# Side-chain replacements in an antibody Fv against HPr

A surface rich in glutamate and aspartate poses an awkward problem. Carboxylates hold water tightly, so a binder that covers them has to supply hydrogen bonds or opposite charges in exchange. The site here was such a surface, spread over strands, loops and helices of the bacterial phosphocarrier protein HPr.

Target sequence: MIKTQIKIINKLGLHARASAKFVSTAARFQSHIDVTKDSQTVNGKSIMGVMMLAANKGSELTLEIDGPDEEAMNEALVQLINNYFGEGE

Starting Fv: VH: QVQLVQSGAEVKKPGASVKVSCKASGYTFTDNNIHWVRQAPGQGLEWMGYINPKKGRTSYHQNFKDRVTMTRDTSISTAYMELSRLRSDDTAVYYCARWGSVGKNNPLFDIWGQGTTVTVSS VL: DIVMSQSPSSLSASVGDRVTITCKSSQSLDTLDGLKSYLAWYQQKPGKSPKLLIYWASTRASGVPDRFSGSGSGTDFTLTISSLQPEDFATYYCQQTAIDFTFGQGTKLEIK

Computed backbone of the complex, before any changes:
């Protein structure tokens, strides 16, 4: 199991398009993922769950990832977030 | 001091089951997955699977999926591996290992149990 | 499944020798940014549990002597011991962690 704390840095945060990219990226992997913001935990492979976090720029997330490919999933999601979900800002 | 302490050696007959325990101390048991790895005499390491002790989720290698069950009891910080329908080629040392961080983001097998010898003979 | 193959299966060497052990994977183990690989090396002495030496192909674990080094990328990886010491006679395993957590078959290093 990997536990990663990460900050949302893109201008629009986890809005619909960024949330869709997060979920589609997570779905490529066999591992399970829970995403926590404050005290709210959601399934990181659920578009409705991820959008319900309402994570704006500056939000702190905890990613809890466990599975046979947990390292690769964690890297892909951290890279996606740190690359502004491909939004340039 | 972080450690994993396993149950003692077992002698079993073909067709029986064995349940090996692995007691964790010195860290928060639910923070790390516990993996099981076996080693037949004179052979290499064979990964069997893991349990997530927080959620109870398991993942098993295909070779063991039909015969292995991994469980835990969080109240006593203990993981269990049960292997059923034993065969003579299941004779091995069975290790538990913590999937831990070497550094903040580097999960690897950093702590190993001492091993449990399981002998399967008629 | 990712198949891990080590060579040689065994070797004999003398104290002070430089030894090299290779590990090949059936698929690339590289990270997305290409800076690291999902490959670890373990040392195991008879009757003892394995001990982590190297992770991410080239990073030494804490407390591991400088004479141990890892290199390689893609599907080809190498463990090098620059000046063999008496305590280094052991069996060495590579491990991939890209999917599942499978080991190579091991390389036994014996005293000549």
């Amino acid at each position: 199991m990997i536990k990663t704390q990460i900050k949302i840095i893109n201008k629009l945060g986890l809005h619909a398009r960024a949330s869709a990219k997060f979920v589609s990226t997570a779905a490529r992997f066999q591992s399970h993922i829970d995403v926590t913001k404050d005290s709210q935990t959601v399934n990181g492979k659920s578009i409705m769950g991820v959008m319900m976090l309402a994570a704006n720029k500056g939000s702190e997330l905890t990613l809890e990832i466990d599975g046979p490919d947990e390292e690769a999933m964690n890297e892909a999601l951290v890279q996606l977030i740190n690359n502004y979900f491909g939004e340039g800002e | 001091q972080v450690q994993l302490v396993q149950s003692g050696a077992e002698v079993k007959k073909p067709g029986a089951s064995v349940k090996v325990s692995c007691k964790a101390s010195g860290y928060t048991f639910t923070d790390n997955n516990i993996h099981w790895v076996r080693q037949a005499p004179g052979q290499g390491l064979e990964w069997m699977g893991y349990i997530n002790p927080k959620k109870g989720r398991t993942s098993y290698h295909q070779n063991f999926k039909d015969r292995v069950t991994m469980t835990r009891d969080t109240s006593i910080s203990t993981a269990y591996m049960e292997l059923s329908r034993l065969r003579s080629d299941d004779t091995a040392v069975y290790y538990c290992a913590r999937w831990g961080s070497v550094g903040k983001n580097n999960p690897l097998f950093d702590i190993w149990g001492q091993g449990t010898t399981v002998t399967v003979s008629s | 499944d990712i198949v891990m193959s080590q060579s040689p299966s065994s070797l004999s060497a003398s104290v002070g020798d430089r030894v090299t052990i290779t590990c090949k994977s059936s698929q690339s183990l590289d990270t997305l940014d290409g800076l690291k690989s999902y490959l670890a090396w373990y040392q195991q002495k008879p009757g003892k549990s394995p001990k982590l030496l190297i992770y991410w192909a080239s990073t030494r674990a804490s407390g591991v002597p400088d004479r141990f080094s890892g290199s390689g990328s893609g599907t080809d990886f190498t463990l090098t011991i620059s000046s063999l010491q008496p305590e280094d006679f052991a069996t060495y395993y590579c491990q991939q962690t890209a999917i599942d957590f499978t080991f190579g078959q091991g390389t036994k290093l014996e005293i000549k």

All structures and binding effects below were computed, not measured. H: and L: mark the antibody's heavy and light chains, unprefixed residues belong to HPr, and numbering runs sequentially along each chain. Each mutant was made from, and compared with, the best design so far.

## Glutamine in place of H:Asn33

This replacement was expected to hurt badly. H:Asn33, in CDR-H1, had rested against Met1, whereas the mutant could not be placed reliably on HPr. Glutamine keeps the amide but adds a methylene, so the trouble may have been length or shape.

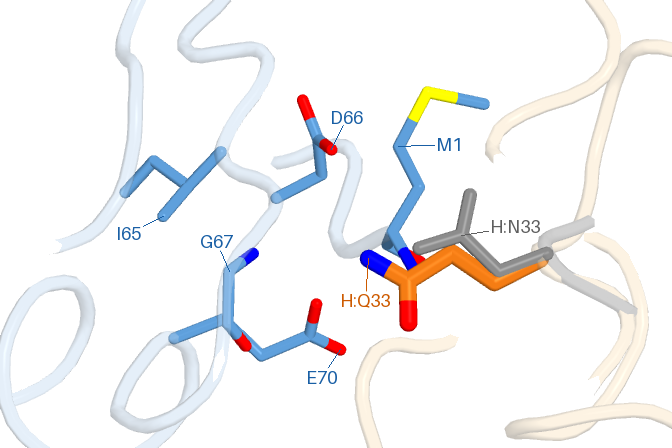
Glutamine (orange) in place of H:Asn33 (gray), laid onto the earlier pose near HPr's Met1, Asp66 and Gly67 (blue). In every panel, a dashed line is a polar contact in that particular model; the discussion ignores those that don't recur across predictions.

## Asparagine in place of L:Asp33

The mutant was inferior by the score. This CDR-L1 aspartate lay close to Glu75, so neutralizing it might have relieved repulsion. Instead the binding mode became uncertain, which the contacts did not explain.

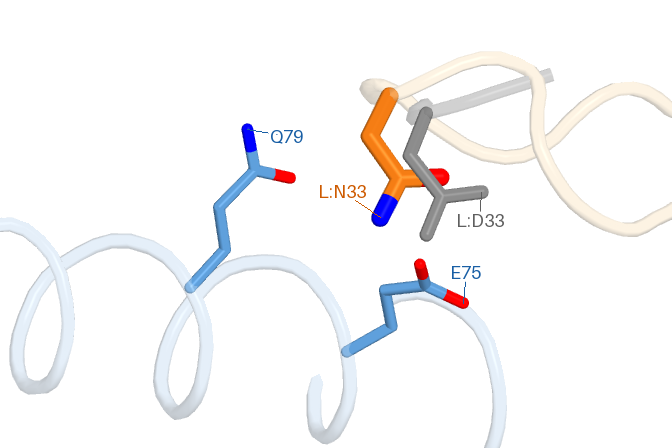
Asparagine in place of L:Asp33, with Glu75 and Gln79.

## Isoleucine in place of H:Arg57

A weaker binder was expected. From CDR-H2, the arginine had lain against His32 and formed a salt bridge with Asp66, both on HPr's strands. Isoleucine has neither its charge nor its reach, a likely reason why no dependable complex emerged.

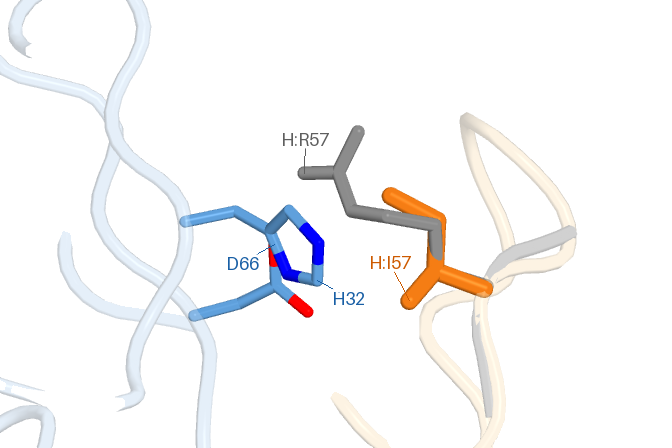
Isoleucine in place of H:Arg57, laid onto the earlier pose beside His32 and Asp66.

## Lysine in place of both H:Arg57 and L:Ile99

Together these were expected to hurt, and the Fv's placement was unclear. Lysine kept the charge facing Asp66 but lacked arginine's flat guanidinium group, which may have suited His32. L:Ile99, in CDR-L3, had only grazed Gln30, Pro68 and Asp69. Either replacement could have been responsible.

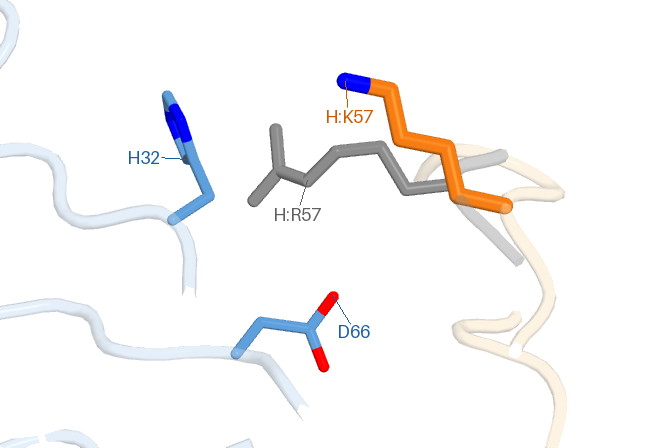
Lysine in place of H:Arg57, with His32 and Asp66.

## Isoleucine in place of L:Asp100

By the score, this mutant was inferior. The CDR-L3 aspartate had made a backbone-to-backbone hydrogen bond with Pro68, and the mutant gave no trustworthy arrangement. Since that bond needed no side chain, the bulky, β-branched isoleucine may have disturbed the loop's conformation.

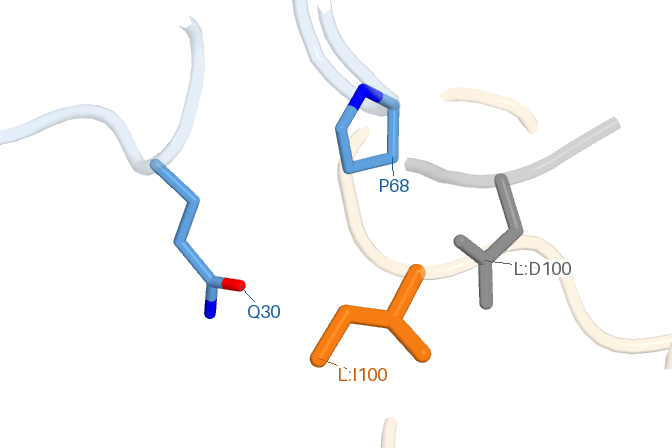
Isoleucine in place of L:Asp100, with Gln30 and Pro68.

## Leucine in place of H:Asn33 and glycine in place of L:Asp100

This mutant was expected to be a much stronger binder, and both replacements were carried forward. H:Leu33 kept the contact with Met1 and extended it to Asp66 and Gly67. L:Gly100 made a backbone hydrogen bond to Asp69, replacing the one to Pro68.

Nearby, H:Tyr50 settled against Asp66 and Pro68, and its hydrogen bond to HPr's backbone moved from Gly67 to Asp66. The salt bridge from H:Lys54 to Glu64 was lost, as was the packing of H:Trp99 against Glu71. Leucine's nonpolar surface and glycine's flexibility plausibly let the Fv fit this loop of HPr more closely, but their shares could not be separated.

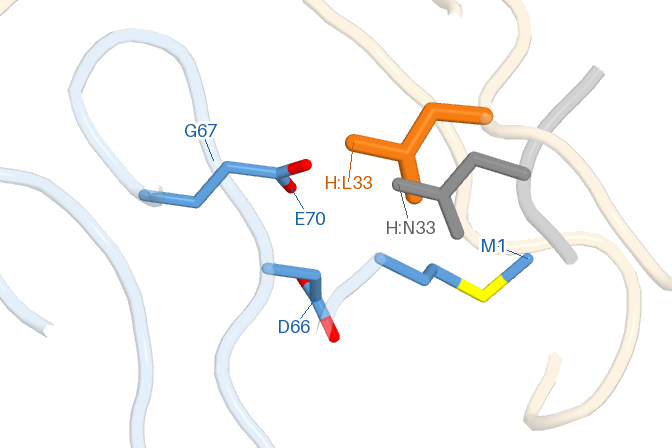
Leucine in place of H:Asn33, with Met1, Asp66, Gly67 and Glu70.

## Isoleucine in place of H:Arg57 and leucine in place of L:Tyr38

The pair was far inferior by the score and yielded no credible complex. L:Tyr38, in CDR-L1, had covered Glu71 and Ala72 while hydrogen bonding to Glu75. Leucine could not supply that bond, nor isoleucine the salt bridge to Asp66, so carboxylates on both helix and strand probably lost partners.

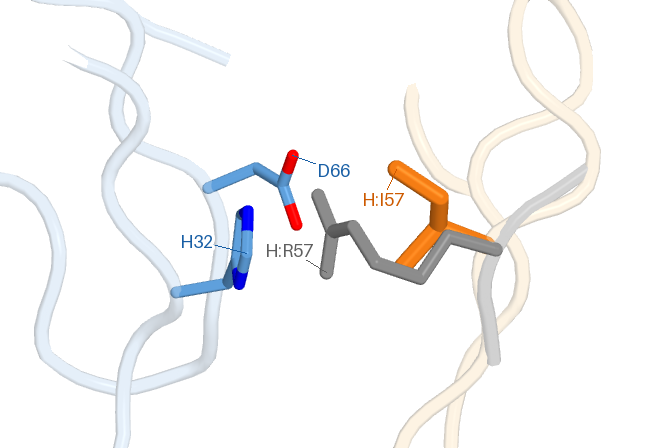
Isoleucine in place of H:Arg57, superposed on the earlier pose with His32 and Asp66.

## Asparagine in place of H:Pro107

The score was essentially unchanged, and proline stayed. This CDR-H3 residue had only brushed Glu71, while asparagine formed a hydrogen bond to Glu70. The new bond may have merely repaid the cost of dehydrating the amide and loosening the loop.

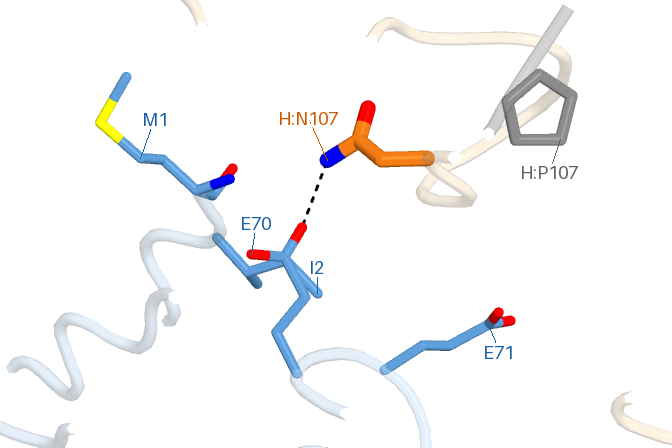
Asparagine in place of H:Pro107, with Met1, Ile2, Glu70 and Glu71.

## Asparagine in place of L:Thr31

This replacement was expected to help, and it joined the best design so far. By this stage the CDR-L1 threonine scarcely reached Glu75, whereas asparagine both lay against it and hydrogen bonded to it. Neighboring L:Leu32 gave up its own packing and backbone bond to Glu75. The longer amide side chain was apparently the more suitable partner for this helical glutamate.

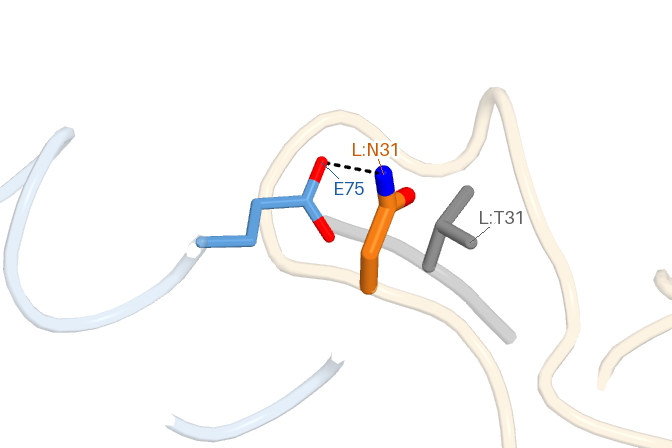
Asparagine in place of L:Thr31, with Glu75.

## Threonine in place of H:Tyr50

The mutant was expected to be a weaker binder. The CDR-H2 tyrosine had stretched across Asp66, Gly67 and Pro68, hydrogen bonding to the side chain and backbone of Asp66. Threonine retained only a faint touch on Pro68. H:Trp47 came against Pro68 and H:Ser101 bonded to Glu70, but these gains seemingly could not replace the ring and its distant hydroxyl.

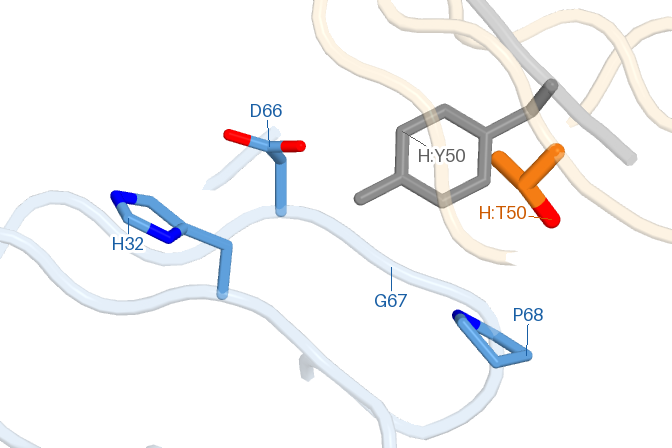
Threonine in place of H:Tyr50, with His32, Asp66, Gly67 and Pro68.

## Isoleucine in place of H:Leu33 and glutamine in place of H:Arg57

These replacements were expected to hurt severely, and the model found no convincing fit. Isoleucine reshaped the side chain facing Met1, Asp66 and Gly67, while neutral glutamine could not reproduce the salt bridge to Asp66. This mutant alone could not apportion the loss.

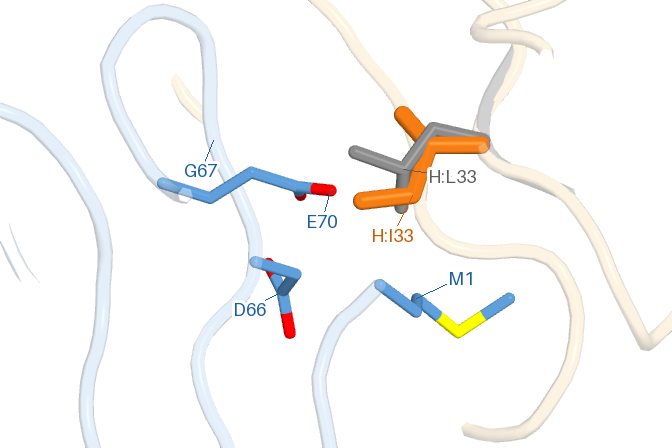
Isoleucine in place of H:Leu33, laid onto the earlier pose near Met1, Asp66 and Gly67.

## Arginine in place of H:Asp31 and aspartate in place of H:Tyr50

The combination was inferior by the score. In CDR-H1, arginine only skimmed Met1, as aspartate had. H:Asp50 lost tyrosine's bonds to Asp66 and hardly met Gly67 or Pro68. Elsewhere, H:Arg57 gained a salt bridge to Asp34 and H:Ser59 a hydrogen bond to His32. Losing the ring and adding negative charge near Asp66 was a plausible cause, though neither replacement was tested alone.

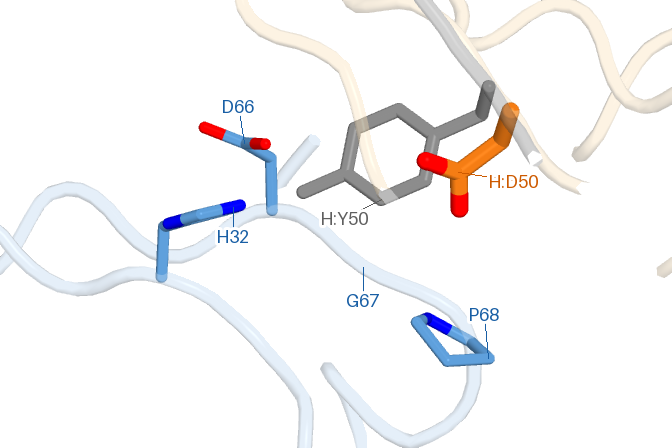
Aspartate in place of H:Tyr50, with His32, Asp66, Gly67 and Pro68.

## Lysine in place of L:Ile99

A much weaker binder was expected. Isoleucine had made only glancing contact with Arg28 and Asp69, and lysine did likewise with Pro68, finding no salt bridge. H:Leu33 lost Gly67, while H:Tyr50 left Pro68 and shifted its bond from the backbone of Asp66 to that of Gly67. H:Lys54 regained Glu64 and L:Leu32 met Ala76. The harm therefore looked indirect, perhaps through poorer seating of HPr's loop.

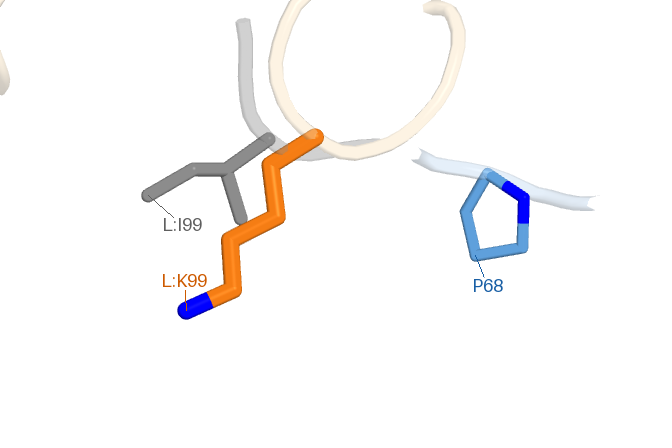
Lysine in place of L:Ile99 near Pro68, with the old binder laid onto the new pose.

## Asparagine in place of L:Ile99

The score put this mutant far below the best design so far. Asparagine lightly touched Gln30, Pro68 and Asp69, and the Fv shifted on HPr. H:Leu33 again lost Gly67, H:Tyr50 lost Pro68 and L:Leu32 left Gln79, despite gains at Glu64, Ala76 and the Gly67 backbone. Since a neutral amide also hurt, lysine's charge was unlikely to be the whole explanation.

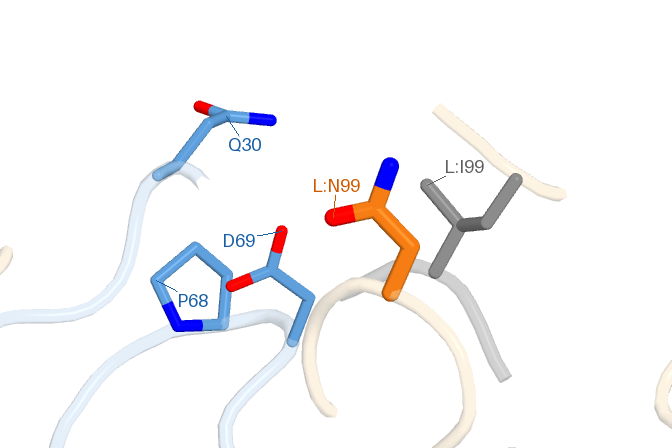
Asparagine in place of L:Ile99 near Gln30, Pro68 and Asp69, with the old binder laid onto the new pose.

## Arginine in place of L:Lys36 and glutamine in place of L:Ile99

This pair was expected to hurt greatly. In CDR-L1, arginine turned a marginal contact with Glu75 into a salt bridge, while glutamine just reached Gln30 and Pro68. Those contacts did not account for the loss. Neither replacement was isolated, but the result fitted the idea that hydrophobic L:Ile99 supported the shape of CDR-L3.

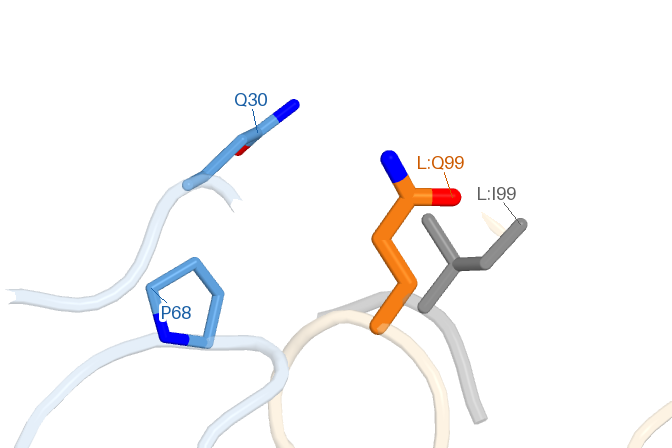
Glutamine in place of L:Ile99 near Gln30 and Pro68, with the old binder laid onto the new pose.

## Isoleucine in place of H:Leu33

On its own, this replacement was far inferior by the score. Leucine had fitted against Met1, Asp66 and Gly67, but its isomer left the complex unresolved. Asparagine and leucine, both tolerated here, branch at the γ carbon, whereas isoleucine branches earlier and glutamine later. Shape thus seemed to matter more than hydrophobicity alone.

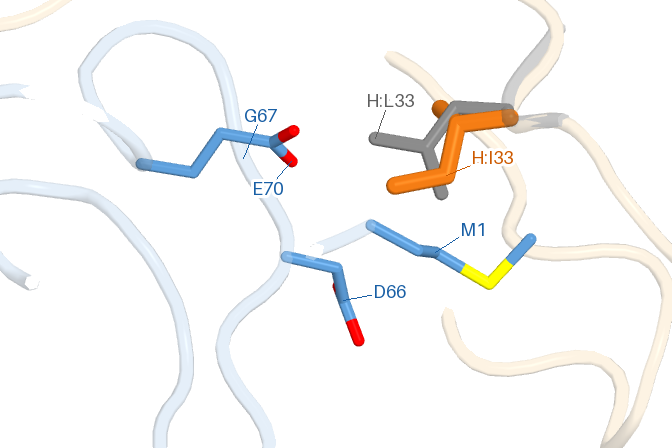
Isoleucine in place of H:Leu33, superposed on the earlier pose with Met1, Asp66, Gly67 and Glu70.

## Asparagine in place of L:Thr97

The mutant was superior by the score, and the replacement was kept. This CDR-L3 threonine had bonded to Glu71 in the starting design, but by now only grazed Pro68, Asp69 and Ala72. Asparagine hydrogen bonded to the backbone of Pro68, presumably because its amide could reach the carbonyl. Framework residue H:Trp47 also closed against that proline.

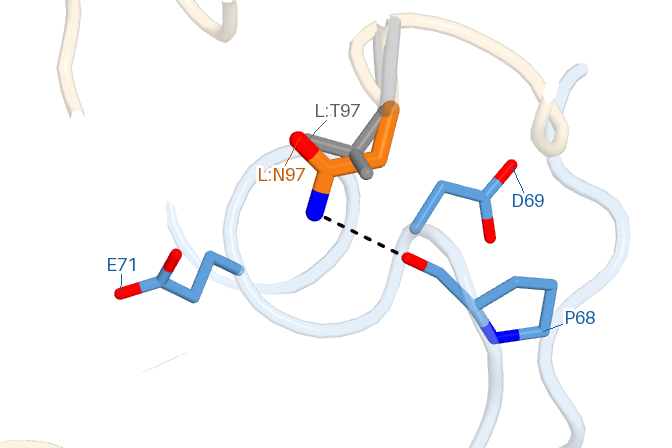
Asparagine in place of L:Thr97, with Pro68, Asp69 and Glu71.

## The resulting design and what HPr asks of a binder

The best design overall carried H:Leu33, L:Asn31, L:Asn97 and L:Gly100, and was expected to be a much stronger binder than the start. Its interface was predicted with confidence.

Final sequence: VH: QVQLVQSGAEVKKPGASVKVSCKASGYTFTDNLIHWVRQAPGQGLEWMGYINPKKGRTSYHQNFKDRVTMTRDTSISTAYMELSRLRSDDTAVYYCARWGSVGKNNPLFDIWGQGTTVTVSS VL: DIVMSQSPSSLSASVGDRVTITCKSSQSLDNLDGLKSYLAWYQQKPGKSPKLLIYWASTRASGVPDRFSGSGSGTDFTLTISSLQPEDFATYYCQQNAIGFTFGQGTKLEIK

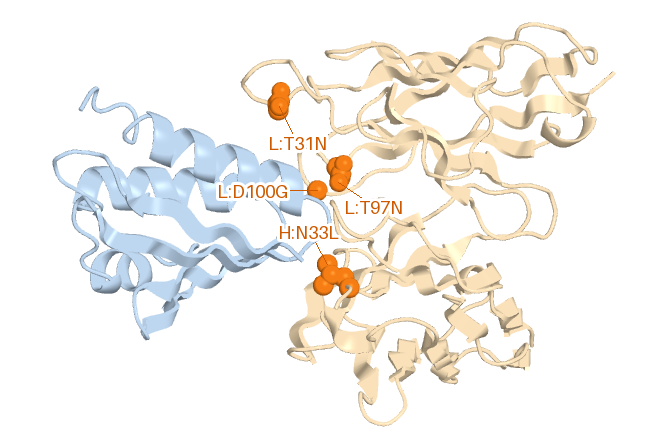
The whole final complex, with HPr pale blue, the Fv pale orange and side chains that differ from the start as orange spheres.

The predictions favored a close fit around HPr from Asp66 to Glu70. That meant a γ-branched leucine at H:33 and tyrosine at H:50, with the rings of H:His35, H:Trp47, H:Trp99 and L:Phe101 also surrounding Pro68. An amide at L:97 and the backbone of glycine at L:100 added hydrogen bonds to this loop.

They also favored well-placed partners for the carboxylates. Arginine at H:57 joined H:Tyr50 and H:Asn52 at Asp66, while asparagine at L:31 and tyrosine at L:38 served Glu75. In the final model, H:Lys55 paired with Asp34, H:Trp99 with Glu70 and L:Trp56 with Glu71, though these positions were never varied.

The predictions argued against isoleucine or glutamine at H:33, small residues at H:50, removing H:Arg57, isoleucine at L:100, and polar residues at L:99, however slight that position's contact. Even on this acidic surface, neutralizing L:Asp33 or adding lysine at L:99 was expected to hurt. The favored designs combined matching shape with hydrogen-bond donors at a suitable reach.